Client: The target is a SnoaL-like domain-containing protein from Bacteroidota, possibly just one domain of it. The site takes in a helix and nearby strands and loops, and my minibinder has 70 residues.

Target sequence: MKNLLLLGAVALGFASCTQEAAEPCPPVSEPVGYNVLAEDFPGAVIGNNETVEIWRQYLEYHNDRNFDGIQELDADSIEIYVSDGRFVKGAEEHRAQLEEWLAVEDVRWKPVWGTSIKSPNDTSDGAFVIAVSDLTTVGADSTTRMNNMFTAWIQGGKVQAFWIYDRKFTDKEIGMIEAAESSE

Starting binder: NEELKERLREALERLIEKAEEGTLTESDYQLALFLVNRYGDGDGDYVEFDNAEEMIEAAKKILRKLGFEV

How do they meet?

Consultant: The structures and every effect on binding here are computed, not measured. Residues numbered above 70 belong to the target, and the rest we discuss are the binder's. Binder helix 1 faces Val104, Asp106 and the stretch from Val138 to Ala140. Helix 2 follows the target helix from Glu93 and reaches Glu105 and Ser142. This design is our first baseline, and any mutant that outranks the baseline replaces it.

Client: What happens with serine 27 to asparagine plus tyrosine 39 to asparagine?

Consultant: Predicted binding is weaker, and the mutant has no reliable placement on the target. In the baseline, Ser27 sits against Ala96, while Tyr39 hydrogen-bonds to Glu105 and the Ala140 backbone. Asparagine may be too bulky at 27 or too short at 39, but the effects can't be separated.

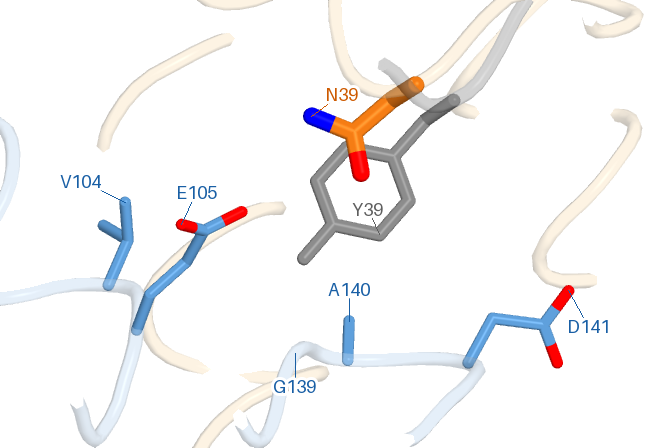
Tyrosine 39 to asparagine near target Glu105, Ala140 and Asp141, with the old side chain gray, the new one orange and target residues blue. Throughout, dashed lines are the polar contacts of just the one model drawn; the text counts only contacts that most of the models share.

Client: And serine 27 to alanine?

Consultant: It ranks far better and becomes the baseline. Ala27 keeps the backbone hydrogen bond to Glu93 and the contact with Ala96, and now touches Gln97 too. Binder Leu8 also gains contact with Val104. A small nonpolar group probably suits this close approach, and alanine favors a helix more than serine does.

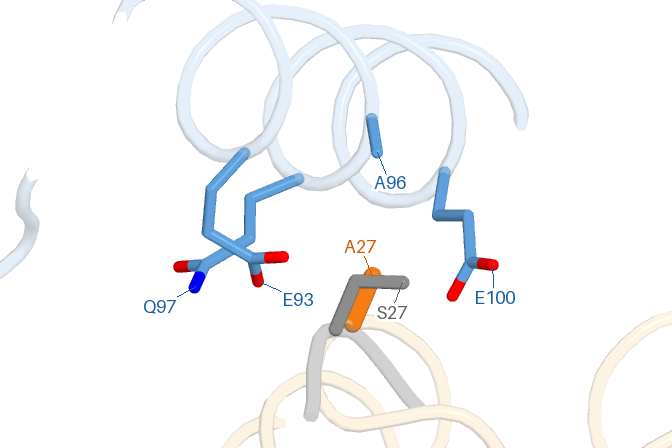
Serine 27 to alanine beside target Glu93, Ala96 and Gln97.

Client: What about phenylalanine 34 to leucine, in helix 2?

Consultant: This swap is predicted to strengthen binding, so it carries forward. Phe34 lies against Trp101 and Glu105, whereas leucine touches only Trp101. Binder Arg7 picks up Val104, but Arg38 loses its salt bridge to Asp141. The contacts don't readily explain the gain.

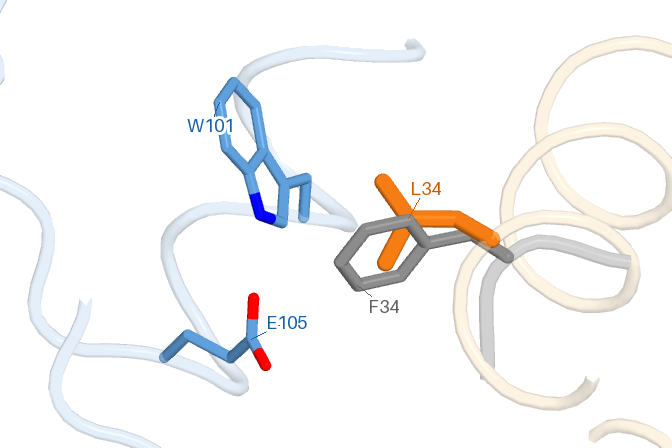
Phenylalanine 34 to leucine beside target Trp101 and Glu105.

Client: How does leucine 8 to isoleucine fare, in helix 1?

Consultant: It ranks worse. Leu8 spans Val104 and Ala140, but isoleucine reaches only Val104, and binder Tyr39 loses its hydrogen bond to Glu105. Branching nearer the backbone seems to give the wrong shape for this gap.

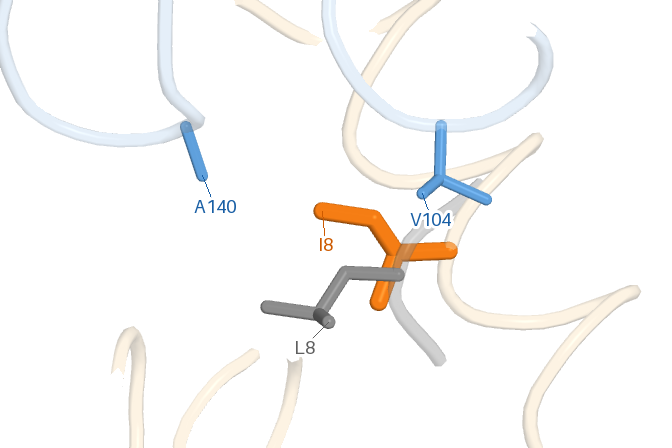
Leucine 8 to isoleucine with target Val104 and Ala140.

Client: Suppose leucine 8 to isoleucine comes with glutamate 26 to proline?

Consultant: Predicted binding is far weaker, with no trustworthy model of the complex. Glu26 normally rests against Glu93. Since isoleucine alone costs less, proline appears to add harm, perhaps by distorting the start of helix 2. Both swaps are dropped.

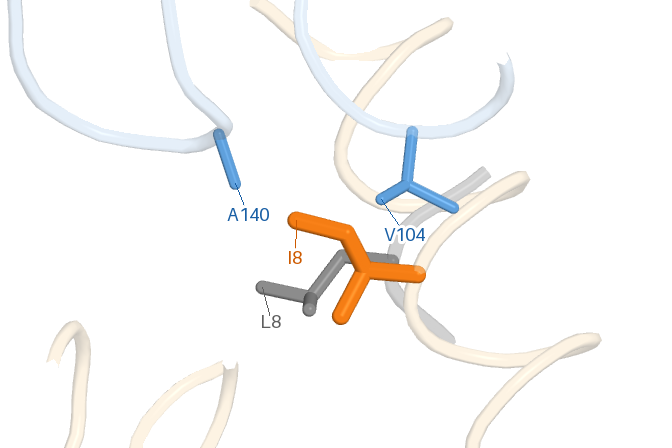
Leucine 8 to isoleucine in the double mutant, near target Val104 and Ala140.

Client: What of aspartate 28 to glutamate with leucine 34 to tyrosine?

Consultant: Predicted binding is stronger, and both enter the baseline. Where leucine only touches Trp101, Tyr34 packs against and hydrogen-bonds to both Trp101 and Glu105. Binder Arg38 also gains hydrogen bonds to Ser142 and the Thr137 backbone. Glu28, like aspartate, leaves a negative charge near Glu100. Tyrosine's hydroxyl is a plausible source of the gain, but neither swap is seen alone.

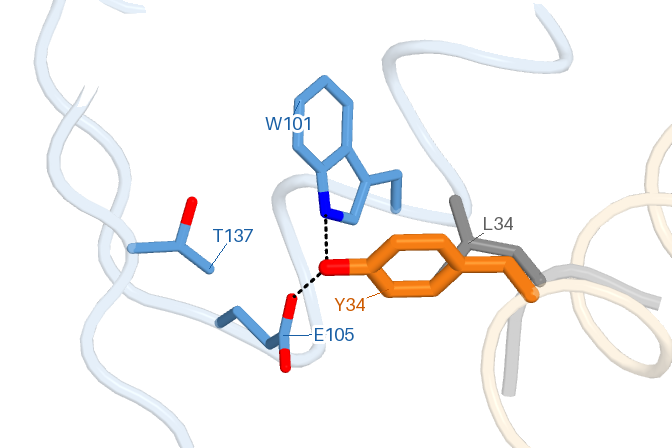
Leucine 34 to tyrosine among target Trp101, Glu105 and Thr137.

Client: Take leucine 4 to tyrosine, early in helix 1.

Consultant: That is predicted to weaken binding. Tyrosine keeps leucine's contacts with Val138 and Gly139 and adds Glu105 and Asp106. However, binder Arg7 loses its salt bridge to Asp106, and Arg38 its bonds to the Thr137 and Ser142 backbones. The ring may gain surface by disturbing more useful polar contacts.

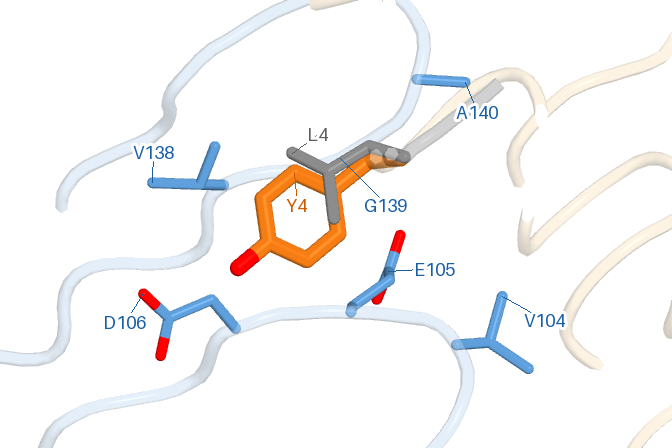
Leucine 4 to tyrosine near target Glu105, Asp106, Val138 and Gly139.

Client: How about leucine 8 to phenylalanine?

Consultant: The mutant ranks worse. The ring keeps Ala140 but gives up Val104, the reverse of isoleucine. The Arg7 salt bridge goes as well, as does binder Leu31's contact with Val104. Being hydrophobic is apparently not enough here, since only leucine of the three spans both partners.

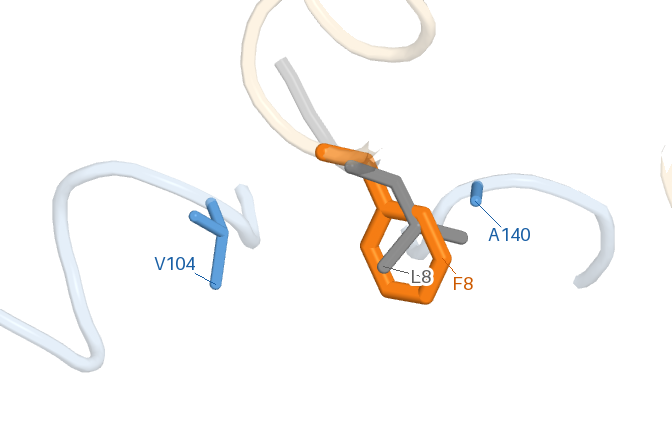
Leucine 8 to phenylalanine with target Val104 and Ala140.

Client: And lysine 5 to phenylalanine?

Consultant: Predicted binding is about the same, so the baseline stays. Either side chain leans on Ala140, and nothing else shifts. Lysine's charge seems to contribute little at this spot.

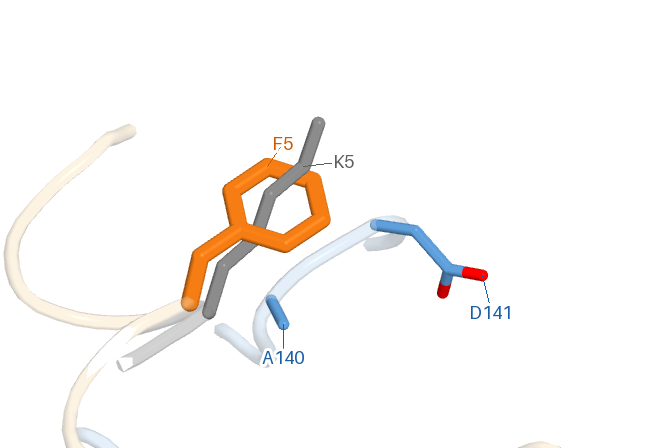
Lysine 5 to phenylalanine near target Ala140 and Asp141.

Client: What does arginine 7 to glutamine do?

Consultant: It is predicted to weaken binding. Glutamine still touches Val104, but being neutral it cannot form arginine's salt bridge to Asp106. Binder Leu8 and Leu31 also lose Val104, which suggests that the charge pair helps seat the neighboring hydrophobic residues.

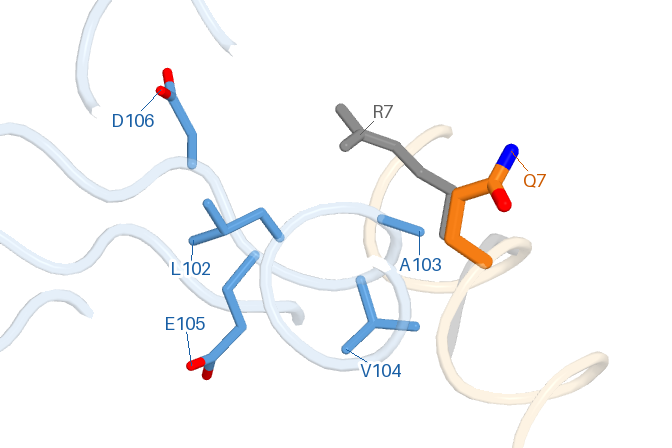
Arginine 7 to glutamine beside target Val104 and Asp106.

Client: Consider tyrosine 34 to glutamate together with arginine 38 to tryptophan.

Consultant: That mutant ranks far worse, and its position on the target is uncertain. In the baseline, Tyr34 hydrogen-bonds to Trp101 and Glu105, while Arg38 pairs with Glu105 and bonds to Thr137 and Ser142. The swaps remove a positive charge and add a negative one near Glu105, so repulsion is plausible, as is crowding by tryptophan. Neither can be singled out.

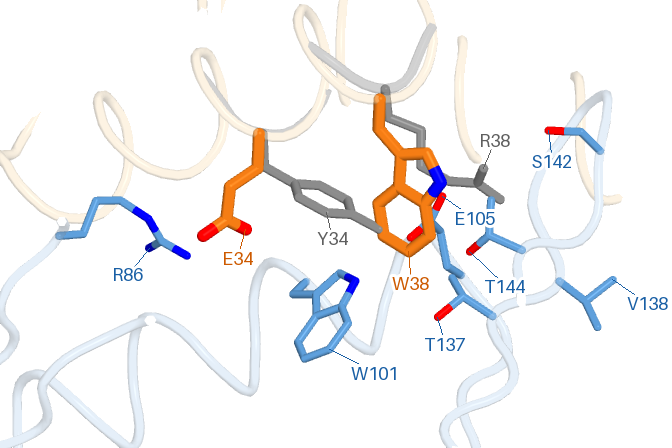
Tyrosine 34 to glutamate and arginine 38 to tryptophan, laid onto the baseline's pose near target Trp101, Glu105, Thr137 and Ser142.

Client: What about asparagine 1 to methionine with tyrosine 34 to proline?

Consultant: Predicted binding is far weaker, again without a dependable arrangement of the two chains. Asn1, at the binder's tip, only grazes Ala140. Proline removes Tyr34's ring and hydroxyl and may kink helix 2, making it the likelier cause, though the swaps come as a pair.

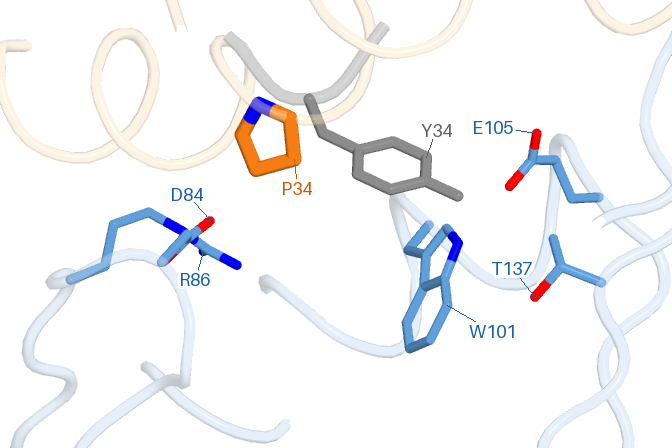
Tyrosine 34 to proline, laid onto the baseline's pose near target Trp101 and Glu105.

Client: And leucine 66 to methionine, in helix 3?

Consultant: It ranks about level, so leucine stays. Neither residue makes a lasting contact with the target. Binder Arg38 loses its bond to the Thr137 backbone, which suggests that this bond alone matters little.

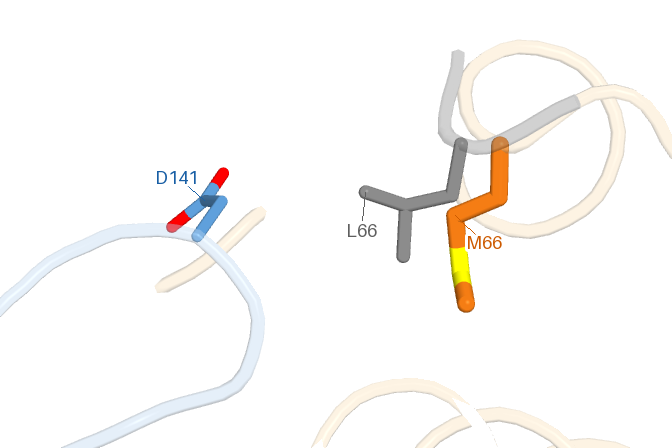
Leucine 66 to methionine, shown with target Asp141.

Client: How does alanine 11 to isoleucine do, in helix 1?

Consultant: It ranks far worse. Ala11 just brushes Val104, while isoleucine packs against it. Meanwhile binder Leu8 and Leu31 lose Val104, and Arg7 loses its salt bridge. The larger side chain probably acts as a wedge, making one contact at the expense of its neighbors.

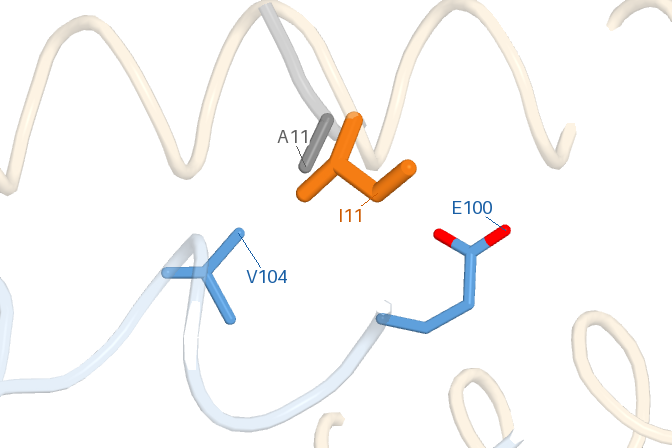
Alanine 11 to isoleucine near target Glu100 and Val104.

Client: What about lysine 5 to tyrosine?

Consultant: Predicted binding is essentially unchanged, and the swap is not kept. Tyrosine retains Ala140 and adds Asp141, while binder Leu8 loses Val104 and Arg38 loses some hydrogen bonds. These changes may offset one another. As with phenylalanine, the position tolerates a ring without a clear benefit.

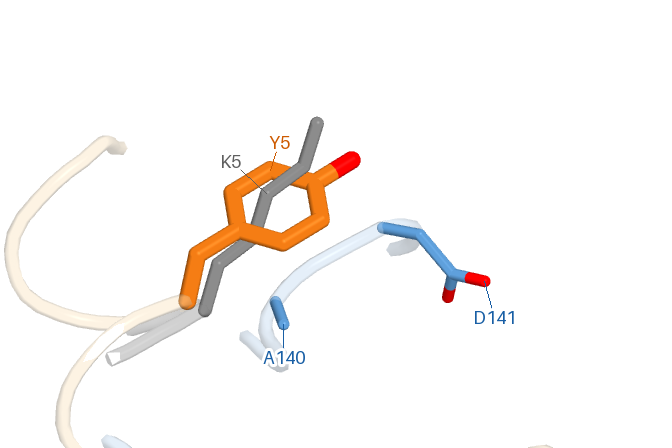
Lysine 5 to tyrosine beside target Ala140 and Asp141.

Client: Which design comes out best overall?

Consultant: The one carrying serine 27 to alanine, aspartate 28 to glutamate and, by way of leucine, phenylalanine 34 to tyrosine. It ranks far better than the start, and its interface is predicted with confidence.

Final binder: NEELKERLREALERLIEKAEEGTLTEAEYQLALYLVNRYGDGDGDYVEFDNAEEMIEAAKKILRKLGFEV

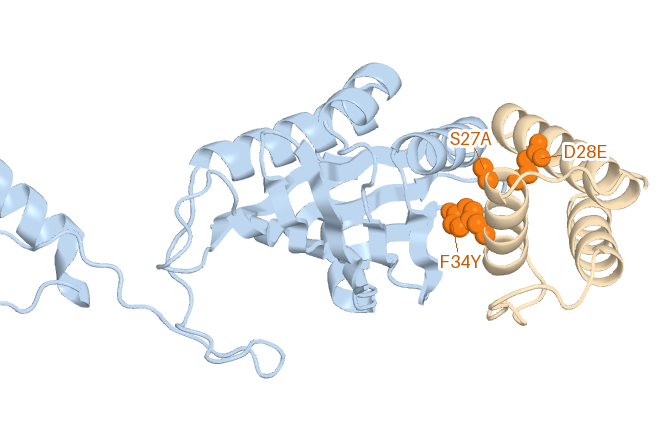
The whole final complex, with the target pale blue, the binder pale orange and side chains that differ from the start as orange spheres.

Client: So what does this target want from a binder?

Consultant: The predictions favor a close hydrophobic fit bordered by partners for the target's acidic residues. On binder helix 1, that means leucine at 4 against Val138 and Gly139, leucine at 8 spanning Val104 and Ala140, arginine at 7 for Asp106, and a small residue at 11. On helix 2, they favor alanine at 27 against the target helix. The best design also surrounds Glu105 with hydrogen-bond donors, Tyr34, Arg38 and Tyr39, though their separate contributions are unresolved. Leu31 on Val104 and the Arg14 salt bridge to Glu100 complete the picture, but neither is varied.

Positions 5 and 66 tolerate the swaps tried. The predictions argue against extra bulk at 4, 8 and 11, isoleucine at 8, and losing the charge at 7. Less certainly, because the evidence comes from paired swaps, they argue against proline in helix 2 and against stripping away the donors around Glu105.